# Fitting a nanobody to a basic, partly aromatic site

This site poses a mixed chemical problem. Aromatic and other nonpolar side chains lie beside loops crowded with lysine and arginine, so a binder has to cover greasy surface without stranding charged groups away from water. The target is a YdhG-like domain-containing protein from Bacteroidota, and the binder is a nanobody. Every structure and binding outcome described here comes from computation, not measurement.

Target sequence: MKPAENYILQQPEPYKTILLQLQVLIENTFQEIELKYKYRIPFYYYKGKPFCYLNASHKRQFVDVGIVKGGEIQIHKECLVTEKRKKMASLRYKTIEDIKAEILIEVLKNAASFY

Starting nanobody: QVQLVESGGGLVQPGGSLRLSCAASGFNFSEYSMNWVRQPPGKGLEWVSGISAMIDDTTYADSVEGRFTIIRDNDKKMVYLQMTSLKTEDTAVYYCAKDKRPGFSDGYDIDNLESEGQGTQVTVSS

Modelled complex:
């Protein structure tokens, strides 16, 4: 089993279900995206470069989709969280119902346009 | 054995500049987020700035935003803090701090940080 997939399957609920749904959405959207395991979390690479990561924050009780070029995104900015970060921005989900698939896909496609 | 050695502190006037350095050894430096924390006279530790392991993404406490710049050099295993427009309230002992866990840090939580060195004194006084 690949390390990133093992990470996802070992997460407690609700994080495991959220991560699995995010994986389906991201991988169905991008044909040339590669899932790696970096910094002890699943990390997607697009065109050979770091693109976004998936992190289950048990302490903060959300799943974090961290977007490497998140500071360049011009759409849905009200959904993006920077927390003092200069380059990255995140989409965050506490429950499976928080995933707004259209928003996620549009944000990630906008981010991908800077590659 | 993790070692963090801070240097570059000193006495400066308000509005002045200093550059702090941190030499790191004894761990896989490029895999850890690195931070600066400080201890003002008679107070506890407070977080100042962080730089991620991933893409050198930086974060700053509100009190230093726009005045301080954190920089890392993975080849030399160094972290720097470039300080400008210094104020008397910046007076503190400054410590370089490593995240307790390699990889992603979940924000600027001082409880997740390890400070190993003796620190370097910065005094801002007219």
């Amino acid at each position: 089993m690949k390390p990133a997939e093992n990470y996802i399957l070992q997460q407690p609920e609700p994080y495991k279900t959220i991560l699995l749904q995010l994986q389906v959405l991201i991988e169905n959207t991008f044909q040339e995206i590669e899932l790696k395991y970096k910094y002890r979390i699943p990390f997607y690479y697009y065109k050979g470069k770091p693109f976004c990561y998936l992190n289950a924050s048990h302490k903060r009780q959300f799943v974090d989709v961290g977007i490497v070029k998140g500071g360049e995104i011009q759409i849905h900015k009200e959904c993006l969280v920077t927390e003092k970060r200069k380059k990255m921005a995140s989409l965050r989900y506490k429950t499976i119902e928080d995933i707004k698939a259209e928003i996620l896909i549009e944000v990630l496609k906008n981010a991908a346009s800077f590659y | 054995q993790v070692q963090l050695v801070e240097s570059g502190g000193g006495l400066v006037q308000p509005g002045g500049s200093l550059r702090l350095s941190c030499a790191a050894s004894g761990f896989n430096f490029s895999e850890y987020s690195m931070n600066w924390v400080r201890q003002p006279p008679g107070k506890g530790l407070e977080w100042v700035s962080g730089i991620s392991a991933m893409i050198d993404d930086t974060t700053y406490a509100d009190s230093v935003e726009g005045r301080f710049t954190i920089i890392r050099d993975n080849d030399k295993k160094m972290v720097y803090l470039q300080m400008t427009s210094l104020k008397t309230e910046d007076t503190a002992v400054y410590y370089c701090a490593k995240d307790k866990r390699p990889g992603f840090s979940d924000g600027y939580d001082i409880d997740n940080l390890e400070s190993e060195g003796q620190g370097t004194q910065v005094t801002v006084s007219s």

Residues are numbered sequentially along each chain, not by an antibody scheme. Every swap is in the binder, and each candidate is compared with the baseline, the best design so far.

## 1. D57L

Q: What happens when leucine replaces aspartate 57 in CDR2, the second binding loop?

A: Predicted affinity falls with D57L. Binder D57 hydrogen-bonds to the backbone of target K86, K87 and M88. Leucine's side chain cannot make those bonds, and the candidate finds no reliable binding position.

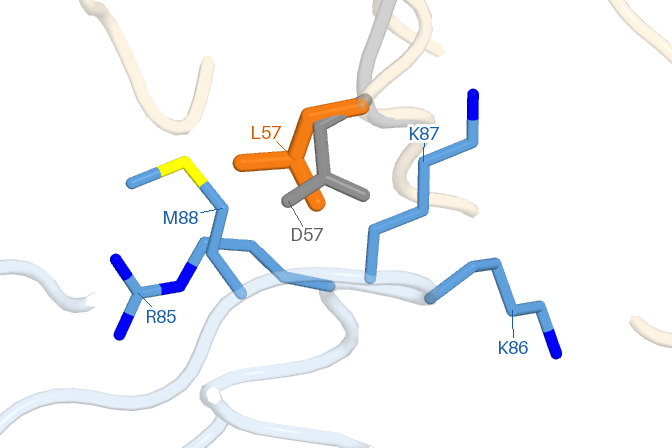
D57L overlaid on the earlier pose near target R85, K86, K87 and M88, with the old side chain gray, the new one orange and target residues blue. In every panel, a dashed line is a polar contact in that particular model; some don't hold up in repeat predictions, and the text doesn't count them.

## 2. D57W

Q: How does tryptophan fare at the same position?

A: D57W is predicted to diminish binding. The binder's placement again becomes uncertain, suggesting that a broad ring cannot substitute for a carboxylate accepting hydrogen bonds from backbone.

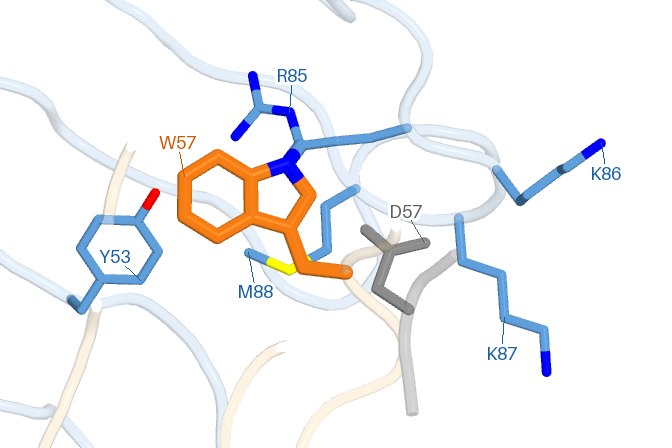
D57W with target Y53 and R85 through M88.

## 3. F104P

Q: What does proline do in place of phenylalanine 104, in CDR3?

A: F104P is predicted to boost binding and enters the baseline. Phenylalanine lies against target I41, Y53 and N55, with a backbone hydrogen bond to target Y39. Proline gives up that bond and rests on target Y39, Y53 and M88. Its ring may stiffen the loop usefully, though contacts also shift elsewhere.

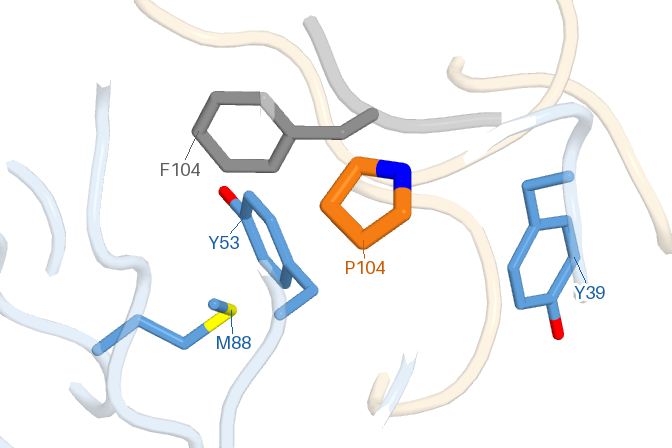
F104P with target Y39, Y53 and M88, the old binder overlaid on the new pose.

## 4. P102M

Q: And methionine for nearby proline 102?

A: Predicted affinity rises, so P102M is kept. Both residues touch target Y39 and R40, leaving the gain unexplained by contacts alone. The longer, flexible methionine may fit them more closely.

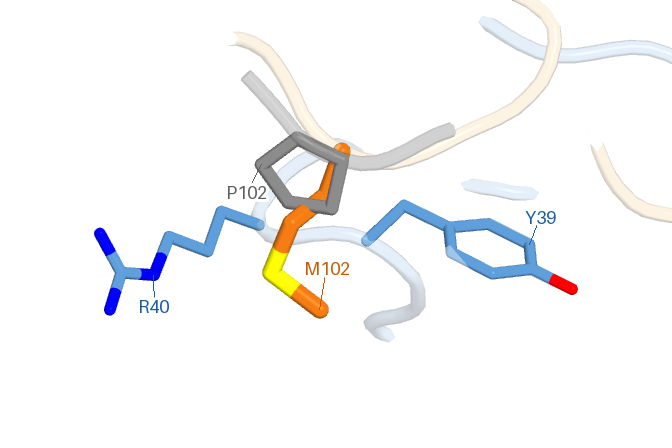
P102M beside target Y39 and R40.

## 5. I55E

Q: What follows when CDR2's isoleucine 55 becomes glutamate?

A: I55E is inferior by the score and is set aside. Isoleucine nestles against target V68, K87 and M88, while glutamate holds no lasting contact here. Lost nonpolar packing is a plausible cost, and a salt bridge from binder D111 to target K59 also disappears.

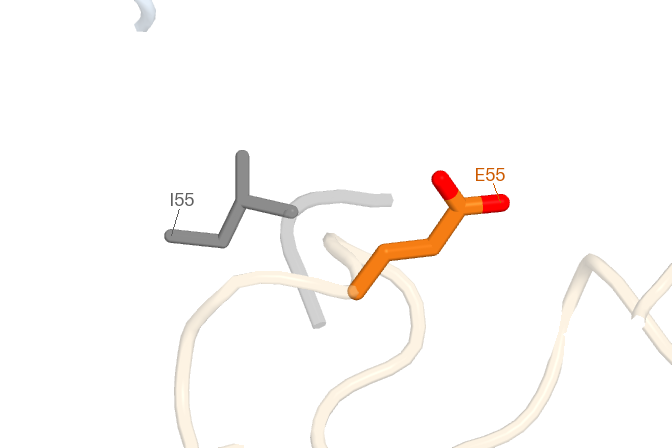
I55E, the old binder overlaid on the new pose, with no target residue near enough to draw.

## 6. M54I

Q: How does isoleucine compare with methionine at neighboring position 54?

A: M54I is predicted to stabilize the complex and carries forward. The position keeps target Y39 and F43 but trades target P50 and V68 for Y53 and M88. A compact, branched side chain seems to suit this aromatic patch. Binder D106 also gains a hydrogen bond to target S57.

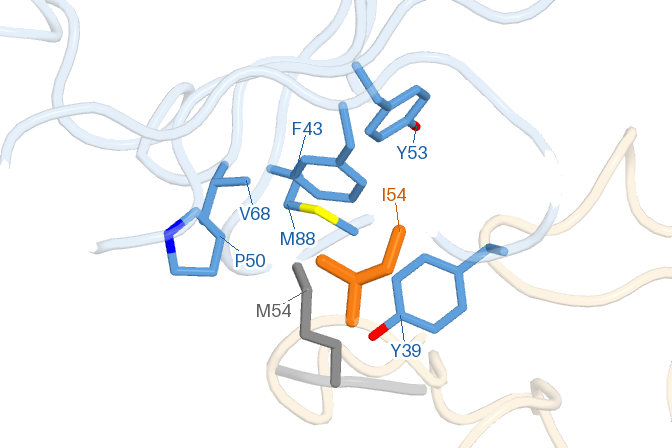
M54I among target Y39, F43, P50, Y53, V68 and M88.

## 7. D56K and D57N

Q: What if two adjacent CDR2 aspartates become lysine and asparagine?

A: With D56K and D57N, predicted affinity falls steeply. Binder D56 only grazes target K87, whereas D57 grips that loop's backbone. No dependable arrangement emerges for the candidate. Replacing two negative charges with one positive charge beside a basic loop probably hurts, but the swaps cannot be judged separately.

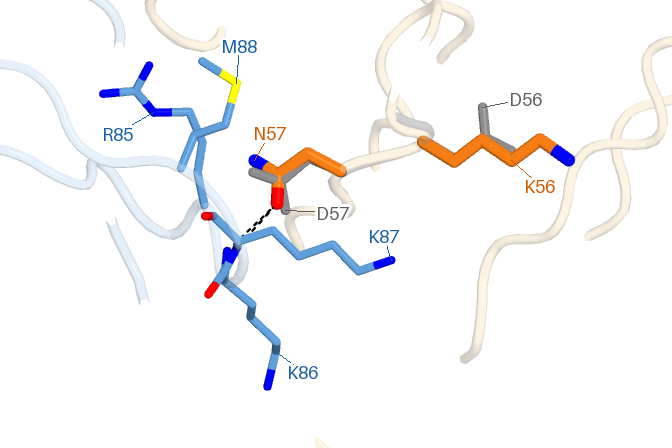
D56K and D57N with target R85 through M88.

## 8. S52T and I55E

Q: How does threonine 52 combine with glutamate 55?

A: Together, S52T and I55E are superior by the score, and both join the baseline. Binder position 52 just brushes target M88 before and after. E55 keeps isoleucine's contact with target V68, loses its packing against K87 and M88, and makes a backbone hydrogen bond to target K87. Binder A53 regains target Y39.

Since candidate 5, both positions 52 and 54 have changed, so glutamate's effect may depend on its neighbors. Neither new swap can take sole credit.

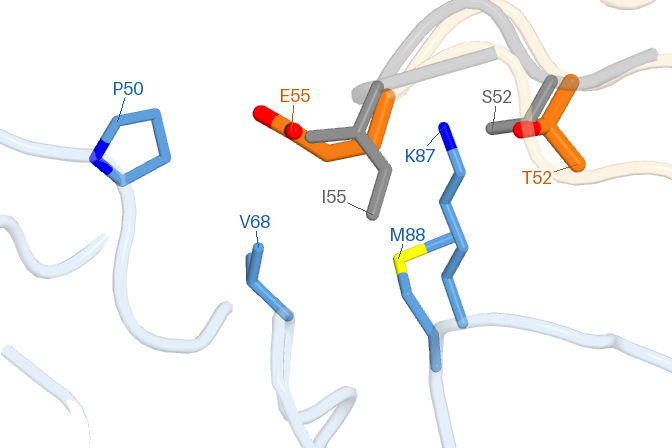
S52T and I55E near target P50, V68, K87 and M88.

## 9. I54L

Q: What does exchanging isoleucine 54 for its isomer leucine do?

A: I54L is predicted to destabilize the complex greatly. Leucine retains target F43, Y53 and M88 but meets P50 instead of Y39. Binder A53 also leaves target Y39, and binder Y108 leaves target E83. Where the side chain branches apparently affects how both loops sit.

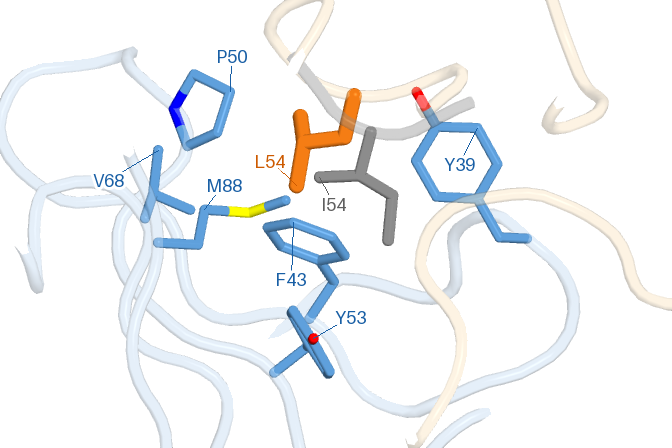
I54L among target Y39, F43, P50, Y53, V68 and M88.

## 10. N112E

Q: How does glutamate fare in place of CDR3's asparagine 112?

A: Predicted affinity falls sharply with N112E. A hydrogen bond to target K59 becomes a salt bridge, but binder Y108 loses its hold on target E83. Charge pairs must compete with water, and this one may not repay what is lost.

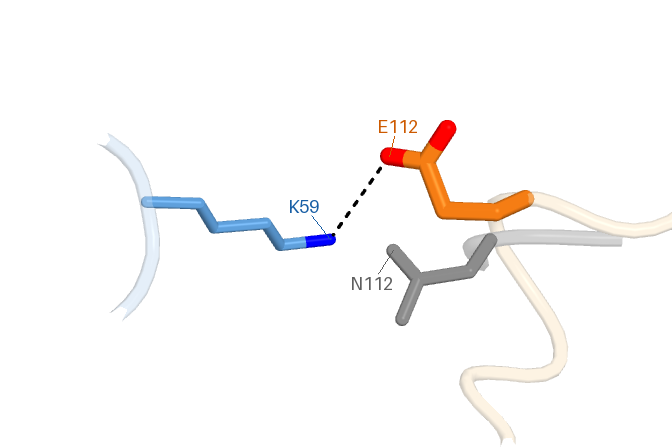
N112E beside target K59.

## 11. D109N

Q: What comes of turning CDR3's aspartate 109 into its neutral amide?

A: D109N is predicted to diminish binding. Aspartate is only marginally in reach of target K59, and asparagine has no consistent partner. The contacts say little, though longer-range attraction to the lysine may matter.

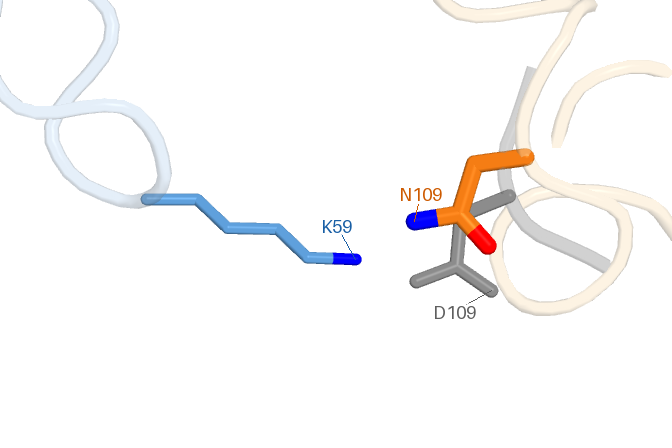
D109N with target K59.

## 12. T59Q

Q: And glutamine for threonine 59, just past CDR2?

A: T59Q leaves predicted affinity essentially unchanged, so the baseline stands. Both residues lean on target K84 and R85. Glutamine adds a hydrogen bond to the backbone of target E83 while binder Y108 loses its own, which may be an even trade.

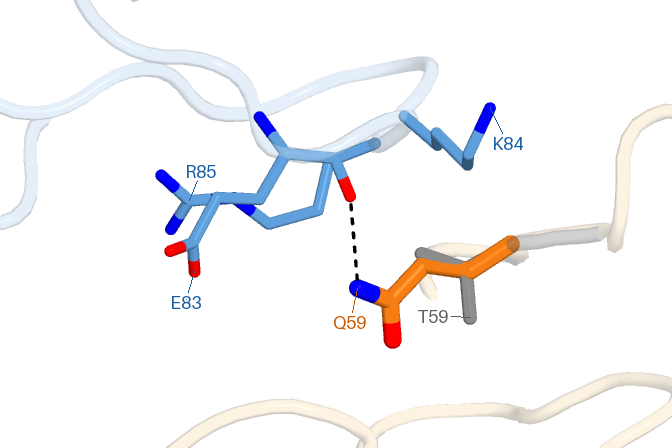
T59Q with target E83, K84 and R85.

## 13. D57L

Q: How does leucine 57 behave in the current baseline?

A: Here D57L is far inferior by the score. The aspartate's bonds to the backbone of target K86 through M88 are again impossible, and the binder cannot be placed with confidence. The intervening swaps evidently do not compensate.

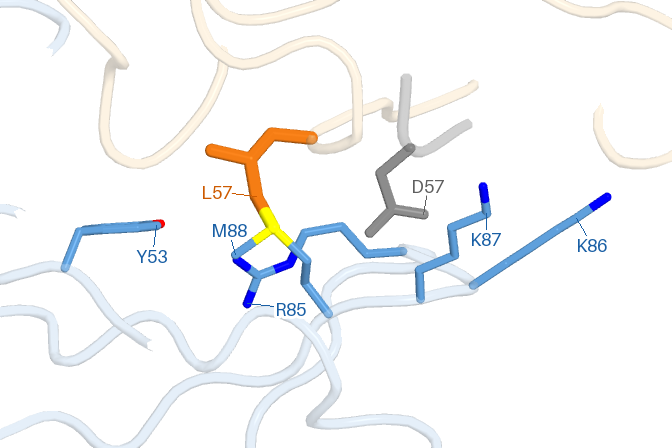
D57L with target Y53 and R85 through M88.

## 14. G107A

Q: What does adding a methyl group to CDR3's glycine 107 do?

A: G107A is predicted to destabilize the complex. Glycine skims target R60, while alanine has no persistent contact. Binder D106 exchanges its hydrogen bond to target S57 for a salt bridge with target R60. Glycine may allow a loop shape that alanine resists.

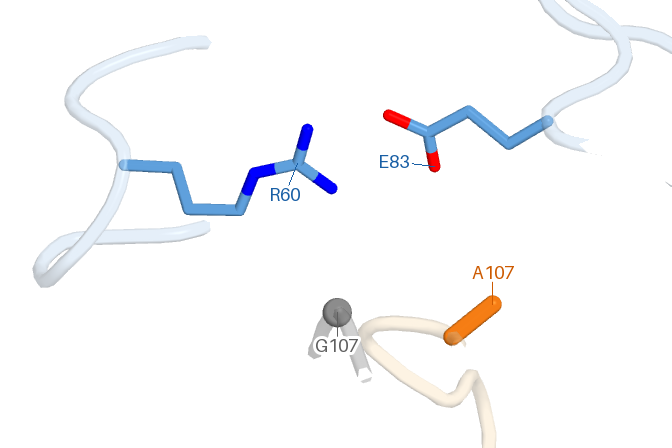
G107A with target R60 and E83.

## 15. D57E

Q: What if the acid at position 57 grows by one carbon?

A: D57E is predicted to diminish binding severely. Glutamate keeps the same partners, target R85 through M88, including the backbone bonds. Yet binder Y60 loses target K86, and binder Y108 loses target E83. The extra length probably preserves the local bonds by displacing other parts of the binder.

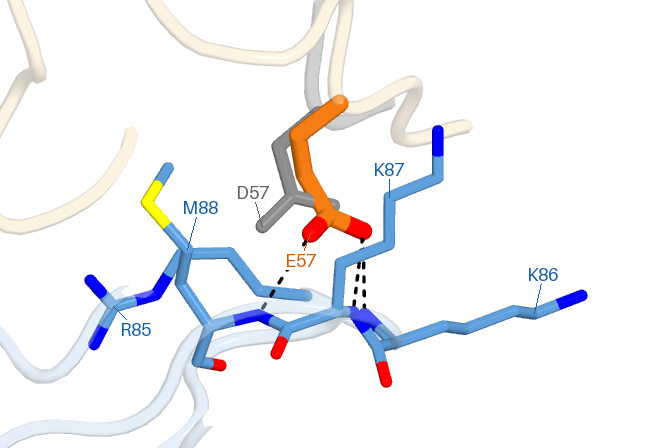
D57E with target R85 through M88.

## 16. Y108R and N112D

Q: How do arginine 108 and aspartate 112 fare together in CDR3?

A: Predicted affinity falls with Y108R and N112D. Tyrosine presses against target E83 and bonds to its backbone, whereas arginine scarcely reaches target E83 and K84. Aspartate forms a salt bridge with target K59 in place of a hydrogen bond, and binder D106 loses target S57. Either swap could be responsible.

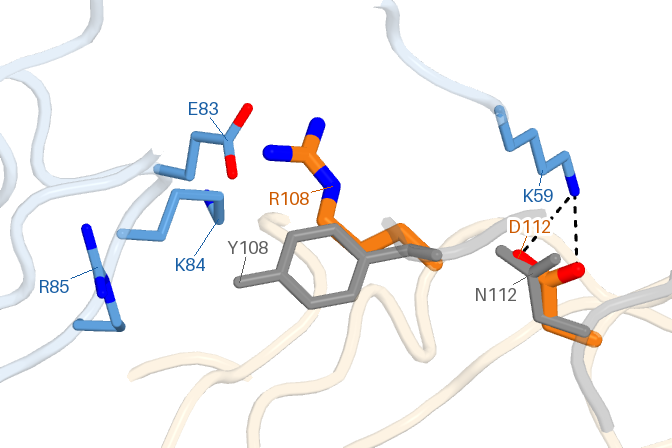
Y108R and N112D with target K59, E83, K84 and R85.

## What this target wants

The best design is candidate 8, carrying S52T, M54I, I55E, P102M and F104P. It is far superior to the start by the score, and its interface is predicted with confidence.

Final nanobody: QVQLVESGGGLVQPGGSLRLSCAASGFNFSEYSMNWVRQPPGKGLEWVSGITAIEDDTTYADSVEGRFTIIRDNDKKMVYLQMTSLKTEDTAVYYCAKDKRMGPSDGYDIDNLESEGQGTQVTVSS

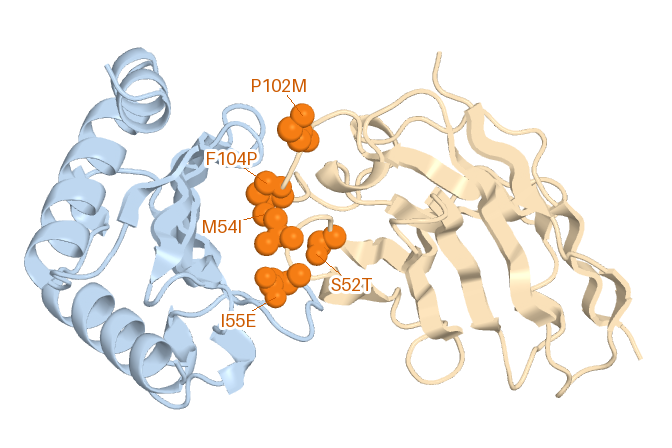
The whole final complex, with the target pale blue, the binder pale orange and side chains that differ from the start as orange spheres.

The predictions favor aspartate at binder position 57, a short acid that bonds to the backbone of the target's basic loop. Binder D62 and E65 add salt bridges to target K84 and K86. Around the target's aromatic patch, they favor beta-branched isoleucine at 54, flexible methionine at 102 and compact proline at 104. Glutamate at 55 is supported only alongside T52 and I54.

In CDR3, the predictions favor keeping glycine at 107, an acid at 109, tyrosine 108 against target E83 and neutral asparagine 112 against target K59. Binder position 59 tolerates threonine or glutamine. Avoid nonpolar or longer residues at 57, leucine at 54, and new salt bridges that come at the expense of existing packing and hydrogen bonds.